# A minibinder on the helical face of a DUF559 protein

The surface covered by this binder is a largely hydrophobic, helical patch, edged with acidic side chains, on a DUF559 domain-containing protein from Micrococcaceae. All structures and outcomes described here came from computation, and none from experiment.

Target sequence: MTGHRLDVSDGDVVEFDGVAVTAVSRTWLDLATVLPLEDLIVAGDQIVSEHVRSFGPPTTAMVPRHELSAFVATHGRSWGIQKARLALDRLRVGVDSPPETLVRLTLEDAGLPEFAVNYPLRDRHGSIVAWTDLGCEAFQTCIEYDGEHHLTPEQQARDMARDAKVAEVGWAQVKLNRLDLQEGGWRIVAKVRKTLLRQGWRQGIPELLRSSGGLPRREPA

Starting binder: MRRVSAEEVIAEFRRNPYDNFIRALYPIFAGMMSEEDARRVAEELSRSEEPWIRRVGRAVLRRR

Modelled complex:
């Protein structure tokens, strides 16, 4: 249940679940007037995020992506609408955390192949053996974002076990941390590009021109 | 228009920041808070442990 605590009876403001969805969509559109594009996409990915996993609580979206899309389509005269449309096109359902969005956007802006969010790796029998933050099936490449952690022995053992499972299904894994996000994410691009080349991806296919991460439209820093 | 207090909104935000950050902002953009209360909510967001929520809070503070 969302929004019932804020009993607001004026305008399109919340008294029921459907009104709570509208209030979230309106606020996201309003944020387009104050946030740079990347932060608006981060917020949008969190708003539309939903997934089910083998363990841990399932998540449901605050607003389903198709409902957010419909809301934007009917508000074409709002301030910030151009930025909101750009952000909407780049949202992905299933993101667990903002750094995963930032990694994905960095790859898209560099013209690398698209990585699906929250991607399950499967063995030859179709059973899920691992969940990855980002996965590119075309080149059997996945990405794990792990914040700046000092690994305990238990964490290191879990990492090694997961690495073995990824390798067993023939996938290459790129591990990233917060330092990789610095300076415009050039280390991310370098690491992922290198792995993709080993996995058979070849420069010369204009992935940049086909994907939402096409020609760079990022605001200068 | 009904006014919403900063205390109500901050309490909800603290219970579940990811689910409630956007709901904390809606009364501000809808004009349902005094400027003082709106500033207090945005300041709370700007102190979040989540860097992106902090940036949202700071952006809202600058607008005001």
């Amino acid at each position: 249940m969302t929004g019932h605590r804020l009993d607001v009876s004026d305008g399109d403001v919340v008294e029921f679940d459907g009104v709570a969805v509208t209030a979230v969509s309106r606020t996201w559109l309003d944020l387009a007037t104050v946030l740079p594009l990347e932060d608006l996409i981060v917020a949008g990915d969190q708003i539309v995020s939903e997934h089910v996993r083998s363990f841990g609580p399932p998540t449901t979206a605050m607003v389903p992506r198709h409902e957010l899309s419909a809301f934007v389509a009917t508000h074409g005269r709002s301030w910030g609408i151009q930025k909101a449309r750009l952000a909407l096109d780049r949202l992905r359902v299933g993101v667990d955390s903002p750094p995963e969005t930032l990694v994905r956007l960095t790859l898209e802006d560099a013209g690398l192949p698209e990585f699906a969010v929250n991607y399950p790796l499967r063995d030859r029998h179709g059973s899920i053996v691992a969940w990855t933050d980002l996965g590119c099936e075309a080149f059997q490449t996945c990405i794990e974002y792990d914040g700046e952690h000092h690994l305990t022995p238990e964490q290191q053992a879990r990492d090694m076990a997961r690495d073995a499972k990824v390798a067993e299904v023939g996938w290459a894994q790129v591990k990233l941390n917060r330092l990789d996000l610095q300076e415009g994410g050039w280390r991310i691009v370098a690491k992922v590009r290198k792995t993709l080349l080993r996995q058979g991806w070849r420069q010369g296919i204009p992935e940049l021109l086909r994907s939402s991460g096409g020609l760079p439209r990022r605001e200068p820093a | 228009m009904r006014r919403v207090s900063a205390e109500e909104v901050i309490a909800e935000f603290r219970r579940n920041p990811y689910d409630n950050f956007i709901r904390a902002l809606y009364p501000i953009f809808a004009g349902m808070m005094s400027e003082e209360d709106a500033r207090r909510v945005a300041e709370e967001l700007s102190r979040s442990e989540e860097p992106w929520i902090r940036r949202v809070g700071r952006a809202v503070l600058r607008r005001r």

At the outset, the binder's helix 2 lay across target A23, V24, T27, D30 and L31 and reached A43, I47 and M62. Its helix 4 met target V34, L35, D39, V42 and P98. Each trial made swaps in the binder and was compared with the parent sequence, the best design up to that point.

## Outlying positions and aromatic contacts

The first trial, A42M, replaced a helix 3 alanine that had no stable contact with the target. The variant ranked higher and became the parent sequence. Methionine made no lasting contact either, though the binder moved and its A59 left target V34. Any benefit was presumably indirect, perhaps through packing within the binder.

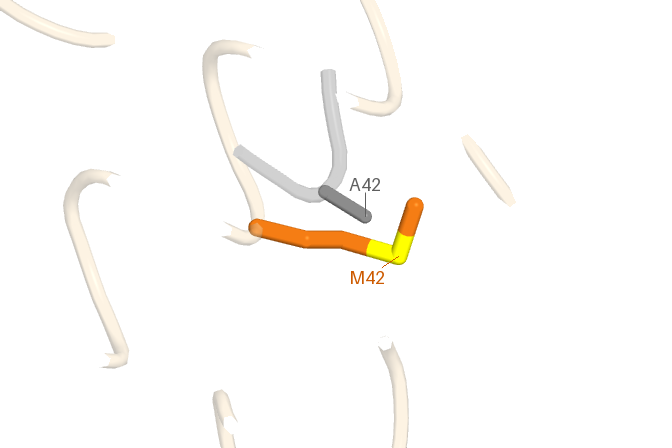
The A42M site has no target residue close enough to draw; in the close-ups, old side chains are gray, new ones orange and target residues blue. Here and below, any dashes link polar atoms that lie close in one sampled model; the description keeps to bonds found in a majority of the models.

A30V+G31Y altered the end of helix 2 and the following loop, where neither residue steadily touched the target. The pair was computed to be highly unfavorable, and the binder could no longer be placed reliably. Losing glycine may have strained the turn, but the swaps were not tested separately.

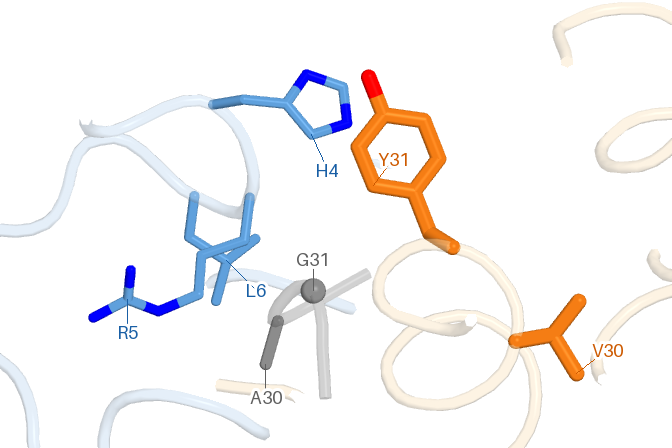
A30V+G31Y, overlaid on the earlier pose, near target H4, R5 and L6.

W52R replaced a helix 4 tryptophan that hydrogen-bonded to target D39 and lay against V42, A43, P98 and L102. Predicted affinity was far lower. The binder adopted a different pose, with arginine holding no stable contact. Despite the acid nearby, this site seemed to need the broad indole ring more than a positive charge.

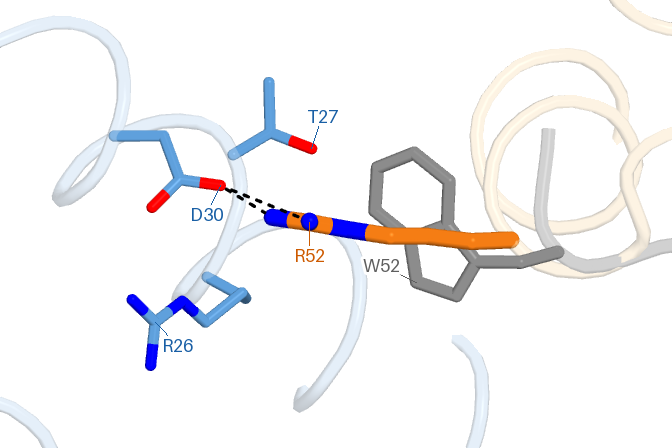
W52R, with the old binder overlaid on the new pose, near target R26, T27 and D30.

F29M exchanged the helix 2 ring resting on target T27, D30 and L31. It ranked far lower. Methionine kept T27 and L31 but lost D30 as the binder moved, suggesting that a flexible chain covered this surface less well than a flat ring.

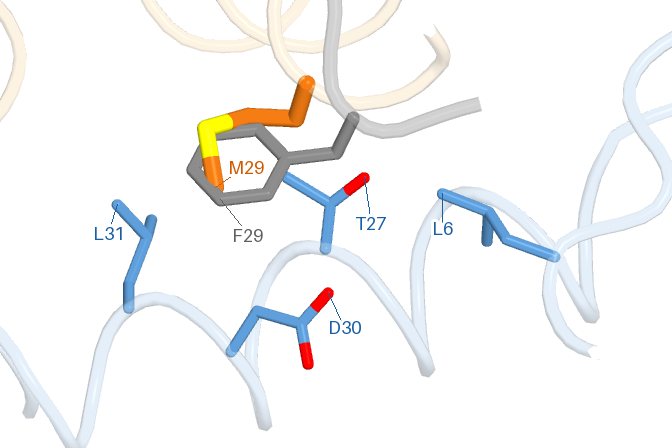
F29M beside target T27, D30 and L31.

## Helix 2 and the periphery

Y18P changed a tyrosine early in helix 2 that lay along target S97, P98 and P99. The swap was predicted to impair binding severely. Proline held none of these contacts, and binder F21 lost target Q46, although binder A59 regained V34. The short ring probably could not span the gap.

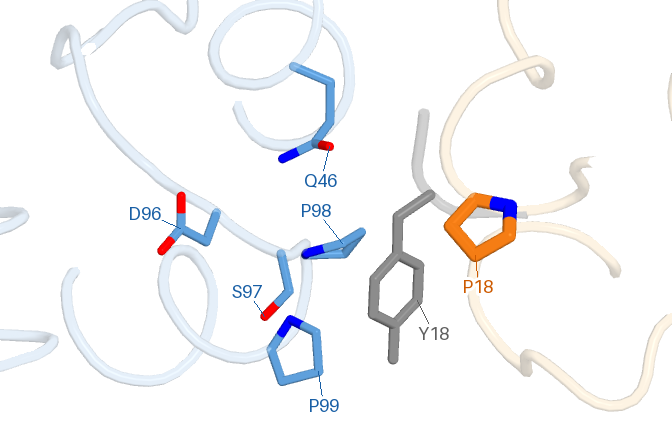
Y18P near target S97, P98 and P99.

Y18T put threonine in place of the same tyrosine. Predicted affinity was lower, though the drop was smaller than with proline. Threonine retained only target P98, again consistent with too little reach in this arrangement.

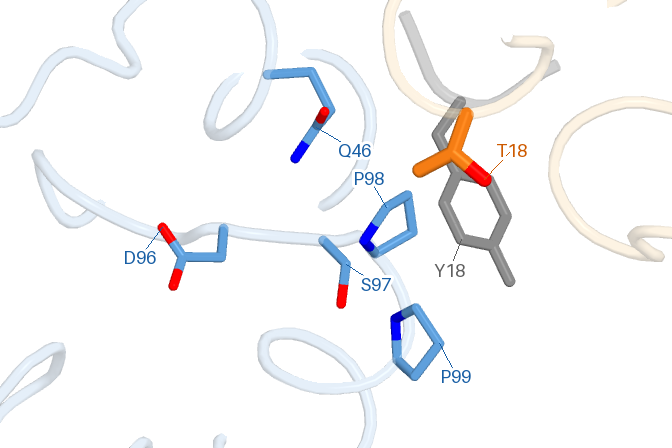
Y18T near target S97, P98 and P99.

A30Y placed a large ring where alanine had made no stable contact. The variant ranked lower. Tyrosine reached target A23 and binder A59 returned to V34, so added contacts did not ensure a better design. The accompanying repositioning may have cost more than they supplied.

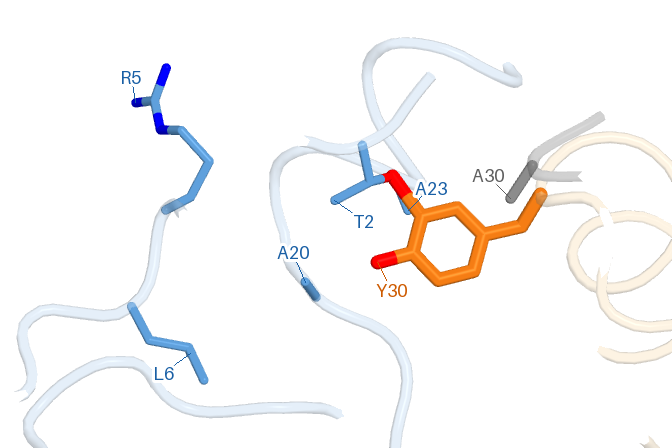
A30Y near target L6, A20 and A23.

Y26K replaced the helix 2 tyrosine covering target V19, A23 and T27. It was computed to be strongly unfavorable and left the binder without a dependable placement. A flexible, charged lysine was probably a poor cover for this mostly nonpolar surface.

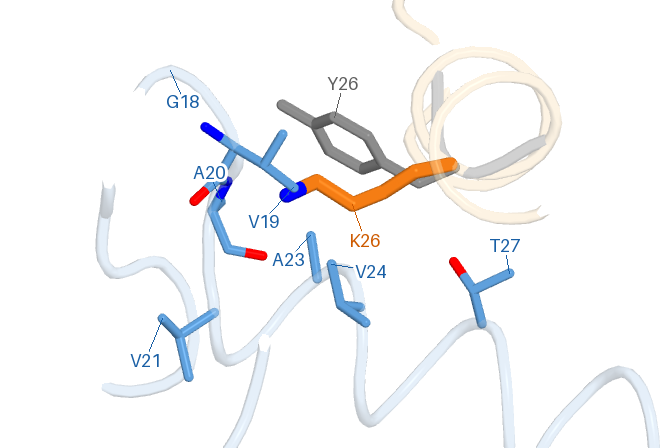
Y26K, overlaid on the earlier pose, near target V19, A23 and T27.

R2E+E44R reversed charges in the N-terminal loop and helix 3, where neither residue had a steady partner in the parent sequence. The pair ranked lower. Neither new side chain engaged the target, and the contacts left the result unexplained.

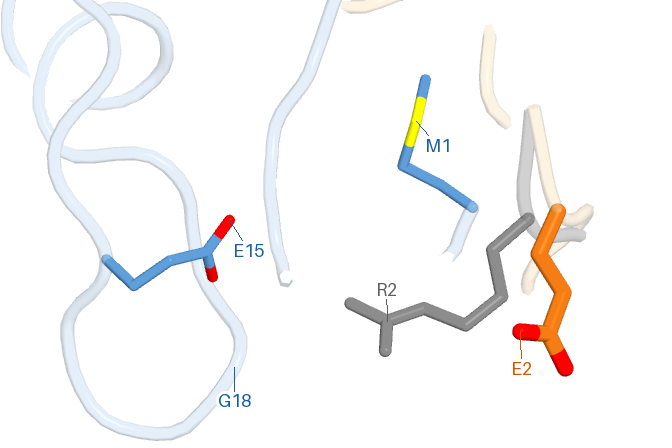
R2E near target M1, E15 and G18.

## The face around target L31 and its rim

F21W enlarged the helix 2 ring that touched target A43 and Q46. It was predicted to improve binding and joined A42M in the parent sequence. Tryptophan spanned target L31 and A43, while binder I22 gained T27 and W28. Binder Y18 drew away from target S97, P98 and P99, so a fuller hydrophobic center apparently outweighed that loss at the edge.

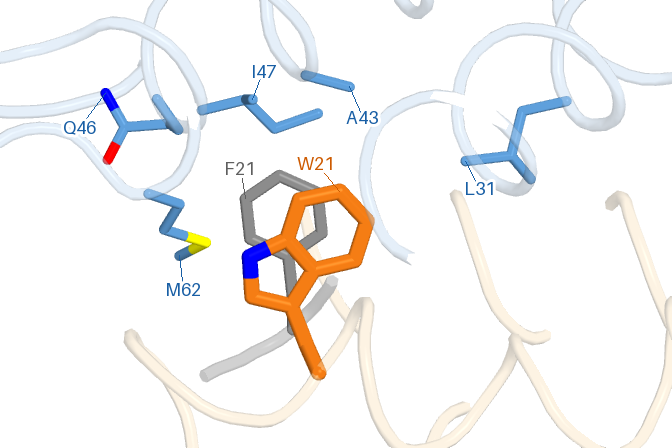
F21W among target L31, A43, Q46 and I47.

A30R returned to the alanine at the end of helix 2, still without a steady partner. The ranking was essentially unchanged, and the swap was not kept. Arginine formed a salt bridge with target D30 but also lay against the positive R26; attraction and repulsion may have canceled.

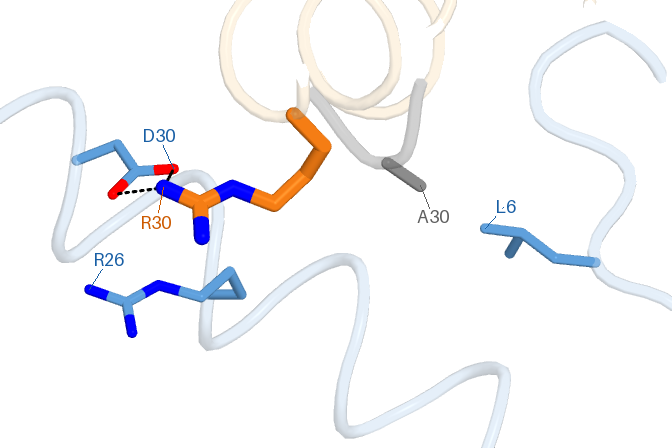
A30R beside target R26 and D30.

P27A removed a helix 2 proline that touched target F16. Predicted affinity fell sharply. Alanine lost that contact, binder W21 lost target L31 and binder I22 lost W28, despite gains at target L6 and T27. The proline may have shaped the helix so that its neighbors sat properly.

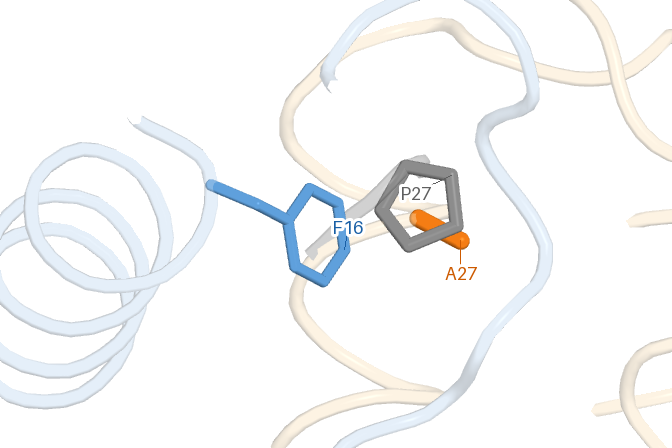
P27A near target F16.

R23K+A30R combined the arginine at position 30, where the parent's alanine lacked contacts, with a swap of the helix 2 arginine touching target V19. The pair ranked about level and was set aside. K23 found no stable partner, R30 again met target D30 and R26, and binder Y26 gained target R26, all with no evident net benefit.

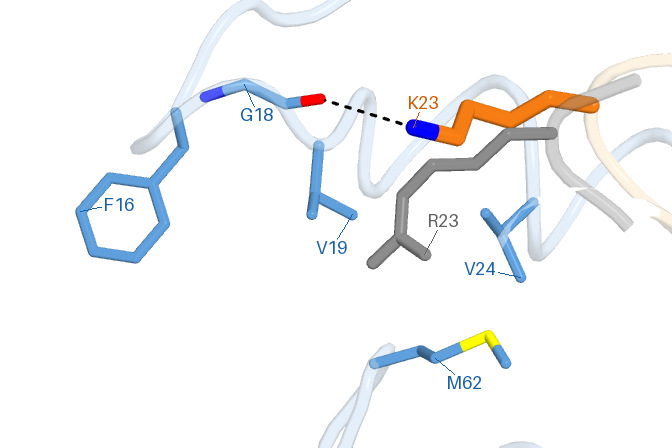
R23K near target F16, V19 and V24.

V9I+L25M changed a helix 1 valine against target F16 and a helix 2 leucine against target L31. Together they were computed to be unfavorable. Both new residues kept the same partners, so the contacts offered no explanation, and neither swap could be singled out.

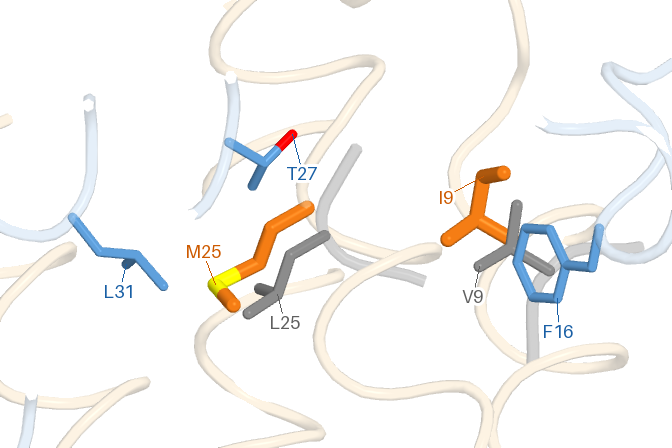
V9I+L25M beside target F16, T27 and L31.

## Around target V24 and M62

I22Y replaced the helix 2 isoleucine nestled among target V24, T27, W28 and I47. It ranked lower. Tyrosine hydrogen-bonded to the backbone of target V24 and W28 and extended to L31, A43 and M62, but binder W21 lost L31. The bulky ring may have crowded its neighbor.

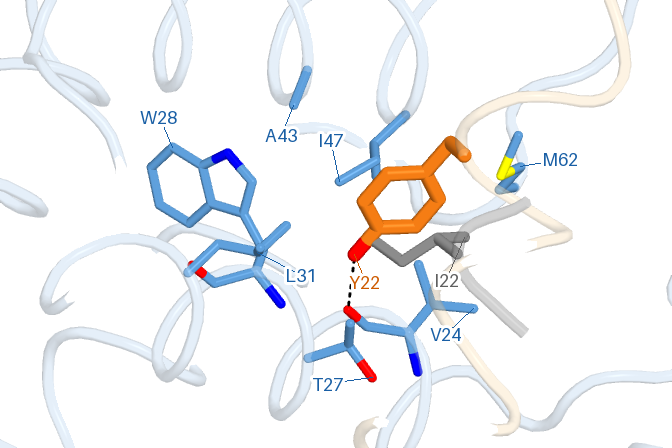
I22Y among target V24, T27, W28, L31 and M62.

I22Q+R63Y changed that isoleucine together with the helix 4 arginine lying on target V34. The pair was predicted to impair binding greatly, and no trustworthy arrangement of the complex emerged. Burying a polar amide among hydrophobic residues was a plausible cause, though R63Y may have contributed.

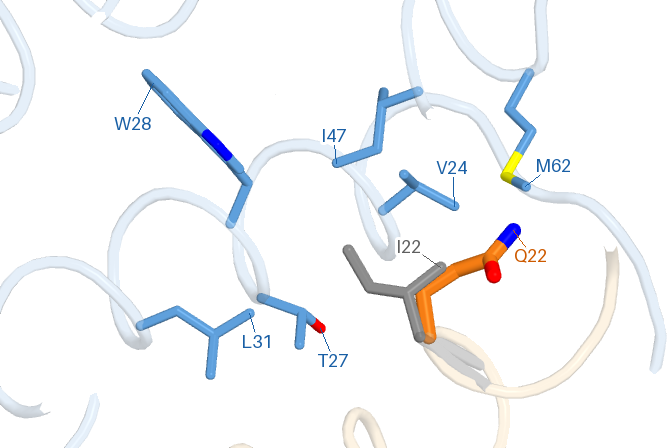
I22Q, overlaid on the earlier pose, near target V24, T27, W28 and I47.

R23K was then tried alone on the arginine that touched target V19. Predicted affinity was much the same, and the parent sequence stood. Lysine reached target V14 instead, and binder M32 met target V8. This rim position seemed to accept either basic side chain.

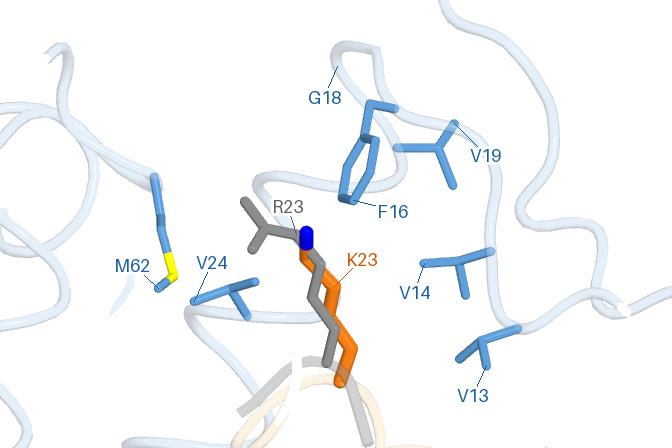
R23K near target V14, F16 and V19.

Y18M+I22P replaced the tyrosine, which by then only grazed target M62, and the isoleucine among target V24, T27, W28 and I47. The pair ranked higher and was adopted. M18 reached target P98, while P22 sat against V24 and M62 and made a backbone hydrogen bond to T27. Binder Y26 gained target R26, and F29 gained T27 and V34. A compact residue at 22 may have let helix 2 settle closer, but the credit belonged to the pair.

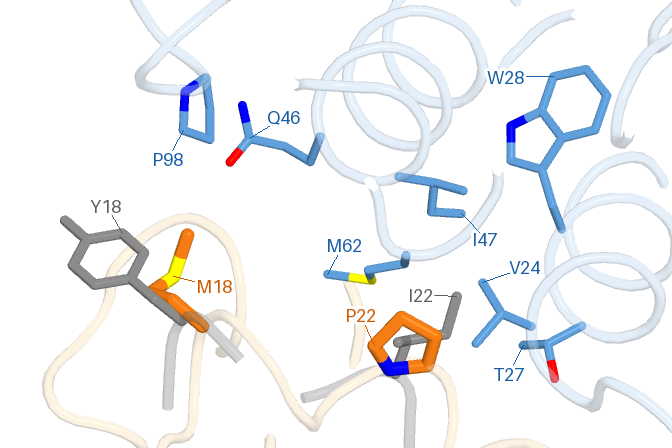
Y18M+I22P among target V24, T27, M62 and P98.

## The resulting interface

The best design carried Y18M+F21W+I22P+A42M. It ranked far higher than the starting binder, and its interface was predicted with confidence.

Final binder: MRRVSAEEVIAEFRRNPMDNWPRALYPIFAGMMSEEDARRVMEELSRSEEPWIRRVGRAVLRRR

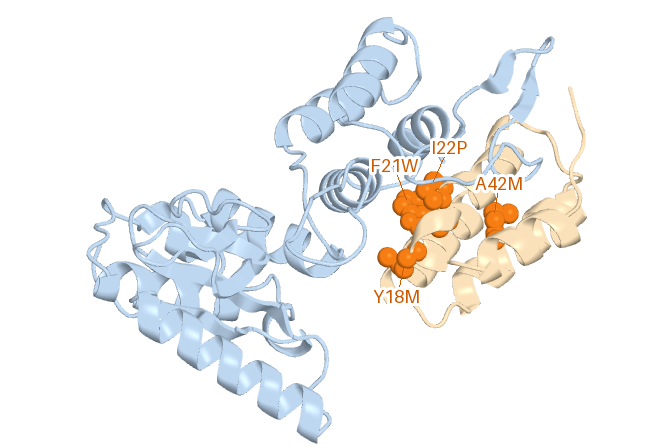
The final complex, with the target pale blue, the binder pale orange and side chains that differ from the start as orange spheres.

The predictions favored a nonpolar face on helix 2, rich in rings: W21 over target L31 and A43, Y26 over A23 and R26, and F29 across T27, D30, L31 and V34, with binder L25 between them. On helix 4, W52 covered target D39, V42, A43 and P98. Binder R55 paired with target D39 and R63 hydrogen-bonded to the backbone of T33, although neither was tested alone.

Binder position 22 appeared to suit a compact nonpolar residue, with proline favored alongside a methionine at 18 that reached target P98. Binder P27 was worth retaining, as was M42, despite its lack of direct contact.

The predictions argued against charged replacements for binder Y26 or W52, a flexible chain for F29, tyrosine at 22 or 30, and short residues at 18, at least while F21 was present. An added salt bridge at the rim, next to target R26, brought no computed gain.